Biochemist: What is the target, and where does the binder sit?

Structural biologist: It is a cupin domain-containing protein from Vibrio parahaemolyticus. The site spans strands, loops and a little helix, and the binder is an 89-residue helical miniprotein. All structures and binding changes here are computational predictions, not observations.

Biochemist: The target sequence is: MLNMDFSQRVVIETGSQNWVASPSQGVWRKPLEREAKESGHVTSVVKYEAGSRFSPHFHPYGEEIFVLSGEFRDELGIYPTHTWLRSPHMSEHFPFVEEETVIWVKTGHFRSEVEWKCETLRT

The starting binder is: GLISRKEAAKMSKRELRRELRKYKRKYRRYLRQARAAESPKNIARYRKRVPGISKEDFRFYYYPDMGGSPKEAAKFLKLQVRLLKRALR

Folding the sequences together gives this model.
């Protein structure tokens, strides 16, 4: 678990954190919040090297992005610096960037809402 | 996103068959990813970028990079396939 006690105030100067290489080429991460399981709530700062492209993937329990620098793209649109976007449970997209891009991203944070409202889980 | 029961009820049989084929293909893909996620091959590939990474740290970075758990995605895709099959009956 990383910073998952929501009764505690957390302040992180991300400029002083080191980037960690993720499994995808051209992708680097600074973790801010992380549940200790394979699924769950994740918050990170993510850097994409220029020209990074990704296979389409689903986001169980949703995704929320704020573009800190550069320009984030997918098949649905172009999102310049200071764009906020929210994608619902099990959205799928094909993300890519042309220039180096840094985002703040949160995934898996709609779990409680999805579990009590989702009809597909009961049928 | 996923297709709800109400949305599926409004779809033609042809549309339902098209969506069913699409979601079956996606389900099989994510099921394969879920089965291979912590395989020695995937761990070894990541270790080329981060030599000596522990299995715990591999899991810490791997699943967010996948957009979440491929096992969870496969679970929801299987439920989607089931819903579409019922709508076709």
């Amino acid at each position: 678990m990383l910073n998952m006690d929501f009764s505690q105030r957390v302040v992180i100067e991300t400029g002083s954190q080191n980037w960690v290489a993720s499994p995808s080429q051209g992708v680097w991460r600074k973790p801010l919040e992380r549940e200790a399981k394979e699924s769950g709530h994740v918050t990170s700062v993510v850097k994409y090297e220029a020209g990074s492209r990704f296979s389409p993937h689903f986001h169980p329990y949703g995704e929320e992005i704020f573009v800190l620098s550069g320009e984030f793209r997918d098949e649905l649109g172009i999102y310049p610096t200071h764009t906020w976007l929210r994608s619902p449970h099990m959205s799928e997209h094909f993300p890519f960037v042309e220039e180096e891009t840094v985002i703040w991203v949160k995934t898996g944070h709609f779990r409680s809402e999805v579990e009590w409202k989702c009809e597909t889980l009961r049928t | 996103g996923l297709i709800s029961r109400k949305e599926a009820a409004k779809m033609s049989k042809r549309e339902l068959r098209r969506e069913l084929r699409k979601y079956k293909r996606k389900y099989r893909r994510y099921l394969r990813q879920a089965r291979a996620a912590e395989s020695p091959k995937n761990i070894a590939r990541y270790r080329k970028r981060v030599p000596g990474i522990s299995k715990e740290d591999f899991r810490f970075y791997y699943y967010p990079d996948m957009g979440g758990s491929p096992k969870e995605a496969a679970k929801f895709l299987k439920l989607q396939v089931r819903l579409l099959k019922r709508a076709l009956r």

What does p.Tyr30Glu do in the binder's second helix? Tyr30 packs against target Phe58 and hydrogen-bonds to the backbone of target Pro56 and Phe58.

Structural biologist: Computed binding goes up, making this the best design so far. Glu30 keeps the Phe58 contact without those hydrogen bonds, so they seem dispensable. Binder Pro64 gains a backbone hydrogen bond to target Arg29, which may contribute.

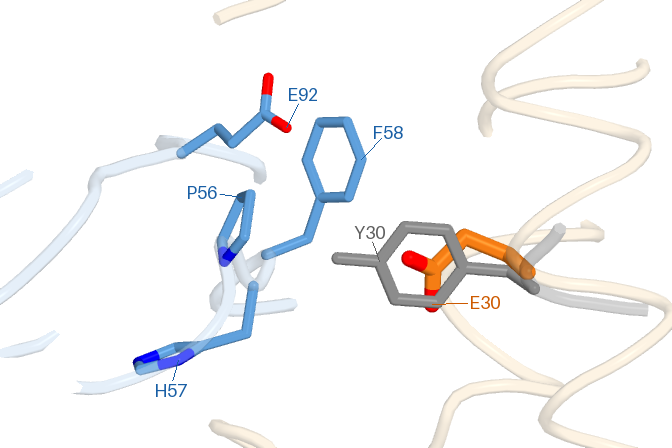
The p.Tyr30Glu site near target Pro56 and Phe58, with the old side chain gray, the new one orange and target residues blue. Dashes in these pictures mark polar contacts in a single prediction; the text counts only contacts that most of the models share.

Biochemist: Building on that, what about p.Leu79Gln in the fifth helix, where the leucine rests against target Leu121?

Structural biologist: It is predicted to be tolerated, without gain, and is not kept. Gln79 finds no stable partner, suggesting that this hydrophobic contact adds little.

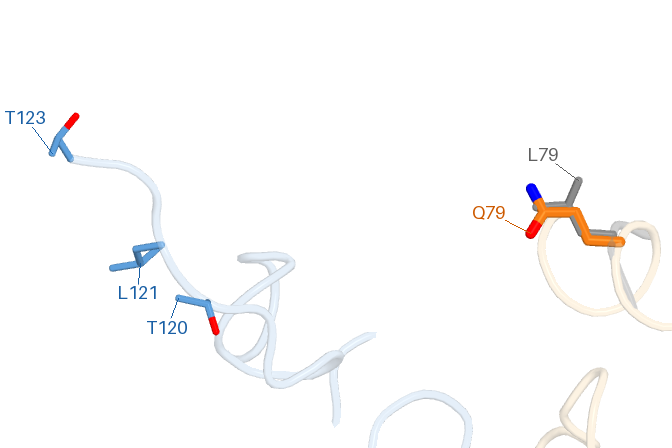
The p.Leu79Gln site beside target Thr120, Leu121 and Thr123.

Biochemist: And p.Ser4Thr? That loop serine only grazes target Glu119.

Structural biologist: Computed binding hardly moves, so serine stays. Thr4 makes no lasting contact, as suits a peripheral position.

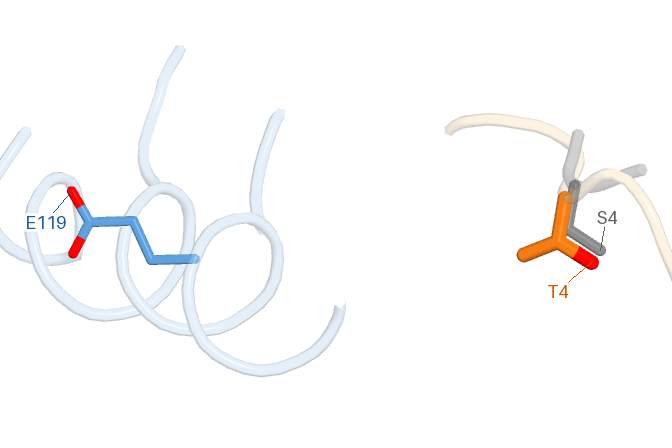
The p.Ser4Thr site near target Glu119.

Biochemist: One variant combines p.Lys26Arg, p.Arg49Phe, p.Pro64Arg and p.Phe76Met. On the target, Lys26 contacts Phe58 and Glu92, Arg49 hydrogen-bonds to Ser22 and Gln25, Pro64 meets Arg29, Arg34 and Val42, and Phe76 lies against Tyr61, His89, Met90 and Leu121.

Structural biologist: It is a poorer predicted binder. Arg26 preserves the salt bridge to target Glu92, and Arg64 adds hydrogen bonds to the target backbone at Glu38 and Gly40. But Phe49 cannot supply arginine's hydrogen bonds, and Met76 loses target Leu121. No single replacement can be blamed.

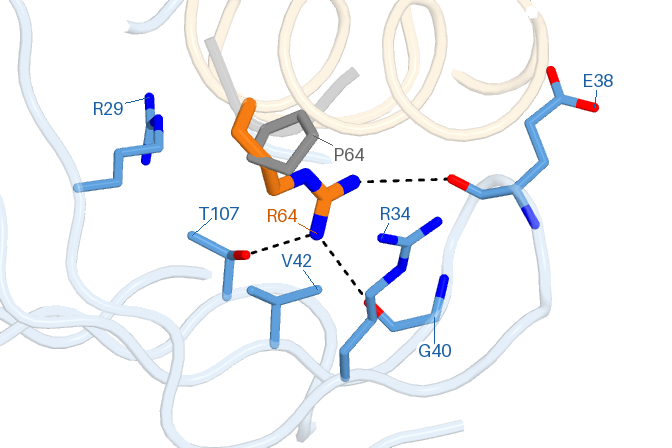
The p.Pro64Arg site among target Arg29, Arg34, Glu38, Gly40 and Val42.

Biochemist: What of p.Leu2Glu, where the loop leucine touches target Met90?

Structural biologist: The variant is level by the score and is set aside. Glu2 still reaches Met90, so this contact apparently does not require a hydrophobic residue.

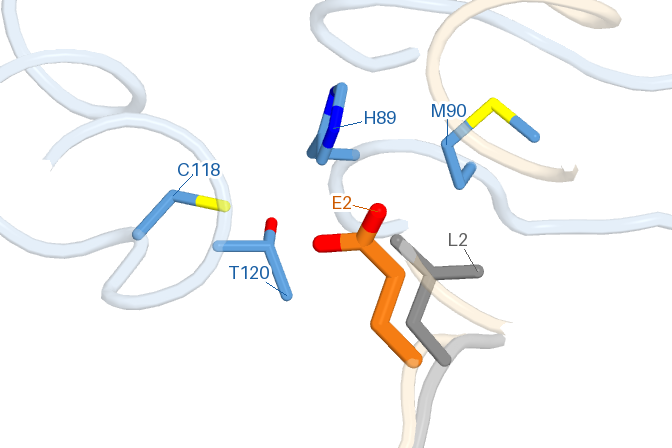
The p.Leu2Glu site near target His89 and Met90.

Biochemist: Take p.Tyr63Lys, p.Lys71Arg, p.Glu72Ile and p.Lys75Glu together. Tyr63 packs against target Glu38, and Lys71 pairs with its charge. Glu72 contacts target Ser39, Pro60, Tyr61 and Arg111, while Lys75 brushes that Tyr61.

Structural biologist: Computed binding goes down. The binder shifts, Lys63 and Arg71 make only glancing contacts, and Glu75 has no steady partner. Ile72 still packs but gives up the hydrogen bond to target Tyr61 and the salt bridge to Arg111. The lost polar pairings plausibly cost something.

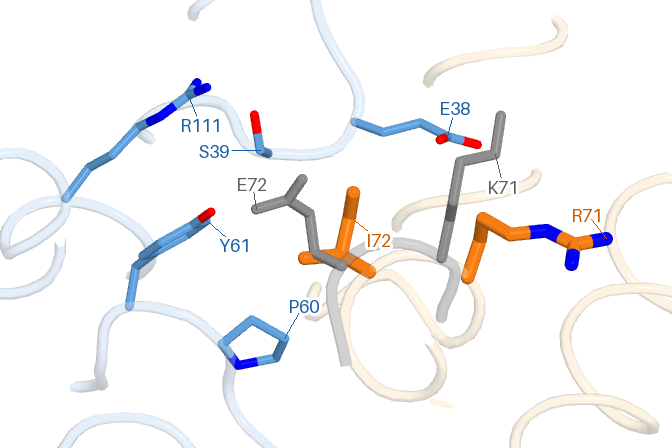
The p.Glu72Ile and p.Lys71Arg sites with target Glu38, Pro60, Tyr61 and Arg111.

Biochemist: How about p.Tyr62Trp, p.Asp65Asn, p.Glu72Arg and p.Phe76Glu? Tyr62 sits on target Pro23, and Asp65 bonds to target Ser22, Ser24 and Arg29. Glu72 pairs with target Arg111, and Phe76 covers the patch around target Met90.

Structural biologist: The set is predicted to be severely damaging. The binder moves, and although Trp62 touches more of the target, Asn65 loses the aspartate's bonds. Arg72 cannot pair with another arginine, and Glu76 loses target Tyr61 and Leu121. Removing two salt bridges while charging a nonpolar contact probably outweighs any added packing.

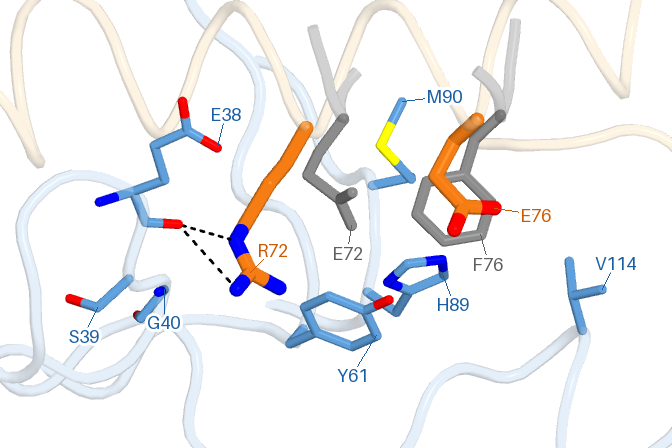
The p.Glu72Arg and p.Phe76Glu sites near target Glu38, Tyr61, His89 and Met90.

Biochemist: What does p.Pro64Gly do alone? This fourth-helix proline packs against target Arg34 and Val42, with a backbone bond to Arg29.

Structural biologist: Computed binding is about unchanged, so proline remains. Gly64 holds the backbone bond but loses the packing. Binder Phe60 reaches target Val42 and binder Asp57 pairs with target Arg34, perhaps compensating.

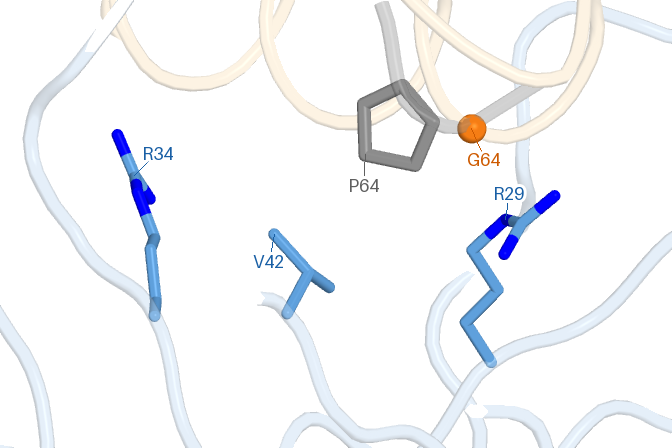
The p.Pro64Gly site with target Arg29, Arg34 and Val42.

Biochemist: In the fifth helix, consider p.Ala73Val, p.Leu77Val, p.Leu79Ser and p.Leu83Asn. Ala73 and Leu77 both contact target Phe58 and Met90, Leu79 touches target Leu121, and Leu83 has no steady partner.

Structural biologist: That variant is inferior by the score. Both valines touch Phe58 but miss Met90, and Ser79 and Asn83 hold no stable contacts. Beta-branched valine is also a weaker helix former, so both fit and helix stability may suffer.

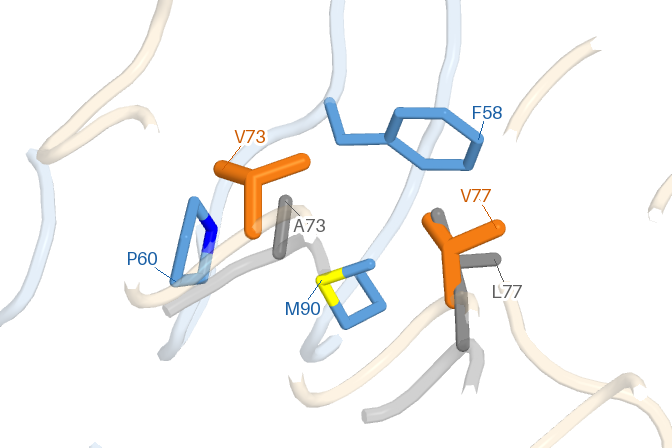
The p.Ala73Val and p.Leu77Val sites by target Phe58, Pro60 and Met90.

Biochemist: And p.Tyr63Ser by itself, at the ring lying against target Glu38?

Structural biologist: This is predicted to be damaging. Ser63 loses the contact, and binder Pro64's backbone bond to target Arg29 disappears. Serine is probably too short to replace the ring's surface.

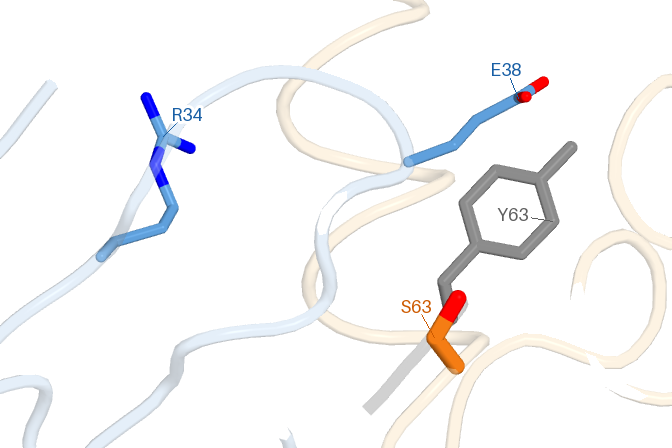
The p.Tyr63Ser site near target Arg34 and Glu38.

Biochemist: Another variant has p.Leu2Trp, p.Tyr61Glu, p.Ser69Leu and p.Ala73Gly. Leu2 and Ala73 touch target Met90, binder Tyr61 packs against target Val20 and Arg29, and Ser69 hydrogen-bonds to target Glu38.

Structural biologist: Computed binding goes down sharply. Glu61 trades the tyrosine's partners for target Pro23, Leu69 packs without the hydrogen bond, and Trp2 and Gly73 merely skim the surface. Contacts thin at several places, which could explain the size of the drop.

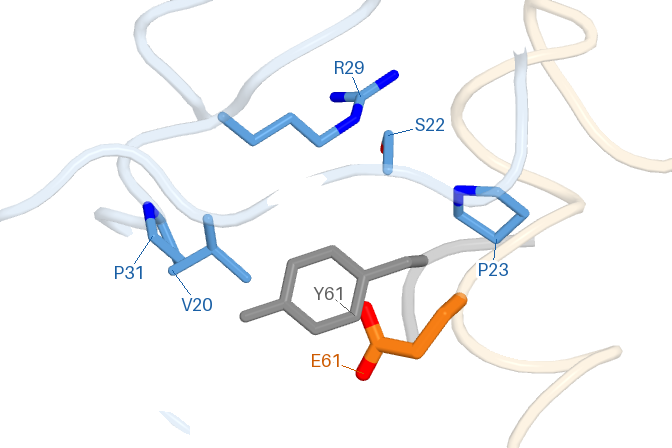
The p.Tyr61Glu site among target Val20, Pro23, Arg29 and Pro31.

Biochemist: What about p.Gly1Met, p.Gln33Tyr, p.Glu56Asp and p.Glu72Asp? Gly1 grazes the target around Met90, Gln33 and Glu56 lack steady partners, and Glu72 contacts target Ser39, Pro60, Tyr61 and Arg111.

Structural biologist: This is a better predicted binder and becomes the best design so far. Met1 reaches target Pro88, Tyr33 packs against target Ser55 and hydrogen-bonds to the Pro56 backbone, and Asp56 pairs with target Lys37. Asp72 keeps its packing against target Pro60 and Tyr61, though in this model it lacks glutamate's polar bonds. Engaging idle positions probably helps, but the credit cannot be divided.

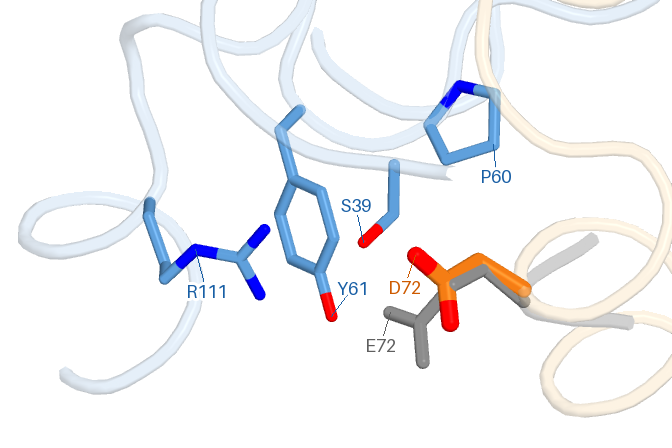
The p.Glu72Asp site with target Ser39, Pro60, Tyr61 and Arg111.

Biochemist: On that background, what does p.Ala73Pro do? The alanine now sits against target Pro60 and Met90.

Structural biologist: It is far inferior by the score. Pro73 exchanges Met90 for target Phe58, and binder Tyr33 and Asp56 lose their new polar bonds. Proline lacks the amide hydrogen that helical bonding uses, so it may distort the helix and unsettle distant contacts.

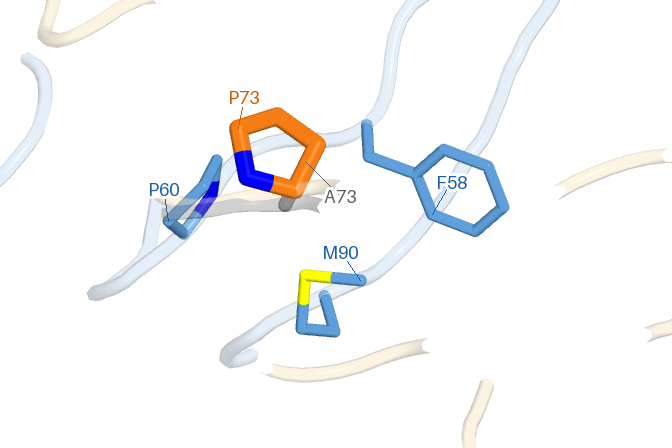
The p.Ala73Pro site beside target Phe58, Pro60 and Met90.

Biochemist: And p.Pro64Ala, at the proline contacting target Arg29, Arg34 and Val42?

Structural biologist: The replacement is predicted to be advantageous and is carried forward. Ala64 keeps the backbone bond to Arg29 and packs against it too. Binder Asp57 pairs with target Arg34, and binder Phe60 gains target Glu38 and Val42. Glycine allowed similar rearrangements without a gain, so alanine's methyl group and helix preference may make the difference.

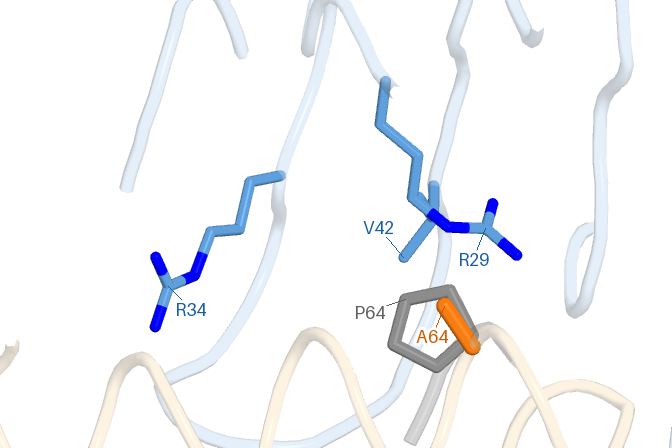
The p.Pro64Ala site with target Arg29, Arg34 and Val42.

Biochemist: What follows from p.Met1Gly, p.Arg5Ala, p.Tyr33Glu and p.Asp72Glu? Met1 and Arg5 touch the target only lightly, Tyr33 holds target Ser55 and Pro56, and Asp72, packed against target Pro60 and Tyr61, now pairs with Arg111.

Structural biologist: Computed binding goes down. Gly1 remains marginal and Ala5 has no stable contact. Glu33 touches target His57 instead of the tyrosine's partners, while Glu72 keeps the salt bridge but loses target Tyr61. Losing Tyr33's grip is one plausible cause.

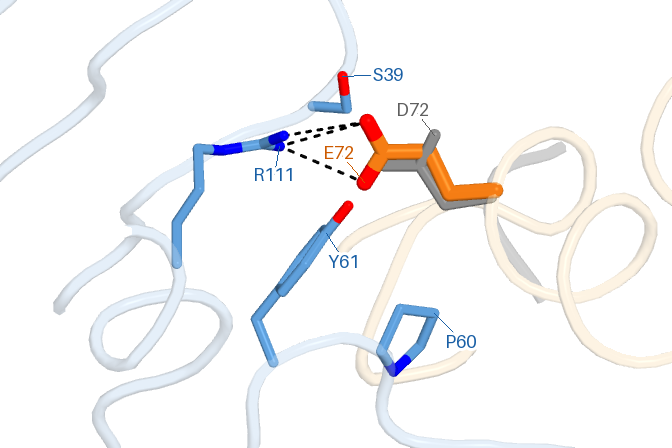
The p.Asp72Glu site near target Pro60, Tyr61 and Arg111.

Biochemist: Consider p.Ser4Ala, p.Tyr63Ser, p.Gly67Ala and p.Leu83Thr. Ser4 brushes target Glu119, Tyr63 lies against target Glu38, Gly67's backbone bonds to target His59, and Leu83 now touches target Thr120.

Structural biologist: Together they give a poorer predicted binder. Ala67 touches target His57 but loses the backbone bond, and the other three make only faint contacts. Ser63 was unfavorable alone, so it probably contributes here.

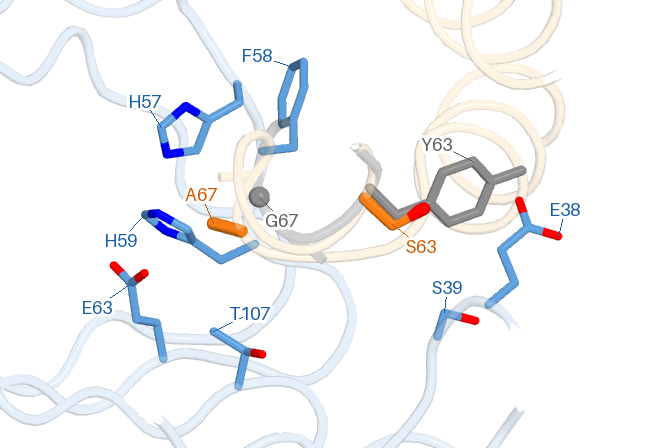
The p.Gly67Ala and p.Tyr63Ser sites near target Glu38, His57 and His59.

Biochemist: What of p.Glu30Gln, p.Tyr62Val, p.Tyr63His and p.Arg82Asn? The first three contact target Phe58, Pro23 and Glu38 respectively, and Arg82 has no steady partner.

Structural biologist: The combination is predicted to be damaging. All three contacts survive and Asn82 stays unengaged, so the local contacts do not explain it. Elsewhere, binder Arg29 and Tyr33 lose interactions with target Pro56, which may matter.

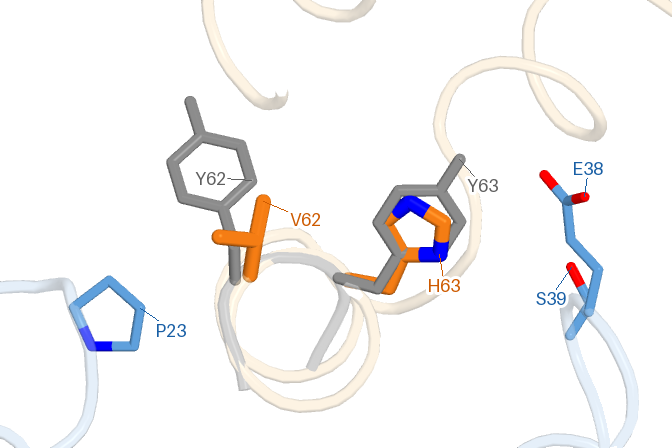
The p.Tyr63His and p.Tyr62Val sites with target Pro23, Glu38 and Ser39.

Biochemist: And p.Glu30Ala, p.Tyr33Gln, p.Ala44Lys and p.Ala64Gly? Glu30 touches target Phe58, Tyr33 holds target Ser55 and Pro56, Ala44 has no stable contact, and Ala64 meets target Arg29.

Structural biologist: By the score, it is inferior. Ala30 loses Phe58, Gln33 scarcely reaches Pro56, Lys44 finds no partner, and Gly64 retains only the backbone bond. The reduced packing is a likely reason.

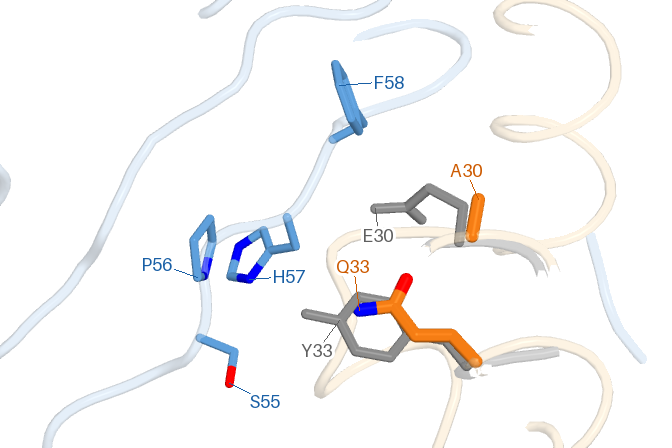
The p.Tyr33Gln and p.Glu30Ala sites by target Ser55, Pro56 and Phe58.

Biochemist: What does p.Leu79Gly do, removing the side chain that rests against target Leu121?

Structural biologist: It is predicted to be tolerated, with no advantage, so leucine stays. Both Gly79 and binder Phe76 are left without a Leu121 contact. As with glutamine, this suggests that edge of the site matters little.

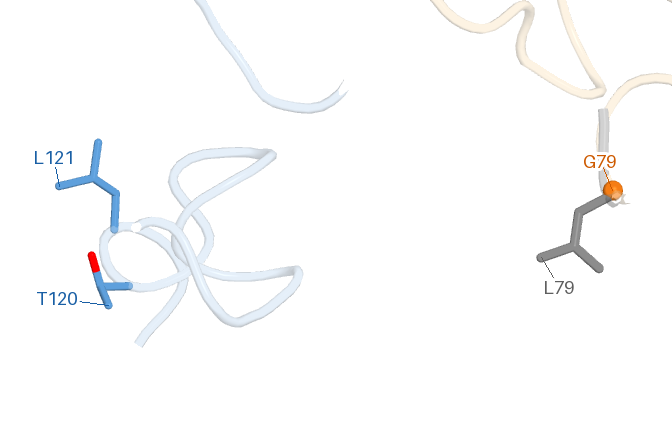
The p.Leu79Gly site near target Thr120 and Leu121.

Biochemist: Which design is best overall?

Structural biologist: The one carrying p.Gly1Met, p.Tyr30Glu, p.Gln33Tyr, p.Glu56Asp, p.Pro64Ala and p.Glu72Asp. It is a far better predicted binder than the start, with a confidently modelled interface.

Its sequence is: MLISRKEAAKMSKRELRRELRKYKRKYRRELRYARAAESPKNIARYRKRVPGISKDDFRFYYYADMGGSPKDAAKFLKLQVRLLKRALR

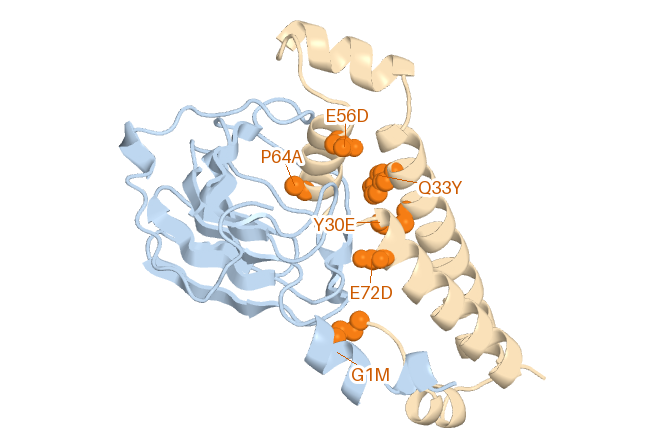
The final complex, with the target pale blue, the binder pale orange and side chains that differ from the start as orange spheres.

Biochemist: So what does this target want from a binder?

Structural biologist: Single replacements show that the predictions favor glutamate over tyrosine at binder position 30, alanine at 64 beside target Arg29, and tyrosine over serine at 63 against target Glu38. They also favor alanine at 73, where proline is strongly disfavored. Positions 2, 4 and 79 look permissive.

The rest is inferred from contacts and combined replacements. The predictions favor nonpolar packing from binder Ala73, Phe76 and Leu77 around target Met90, binder Tyr61 and Tyr62 around target Pro23, and binder Tyr33 against target Ser55 and Pro56. They favor binder acids at 56, 57, 65 and 72, facing target Lys37, Arg34, Arg29 and Arg111 respectively, and basic residues at 26 and 29 facing target Glu92. Binder Arg49 and Gly67 add hydrogen bonds to the target. Avoid stripping those polar pairings, putting acids in place of the binder's aromatic residues at 33, 61 and 76, or breaking its fifth helix.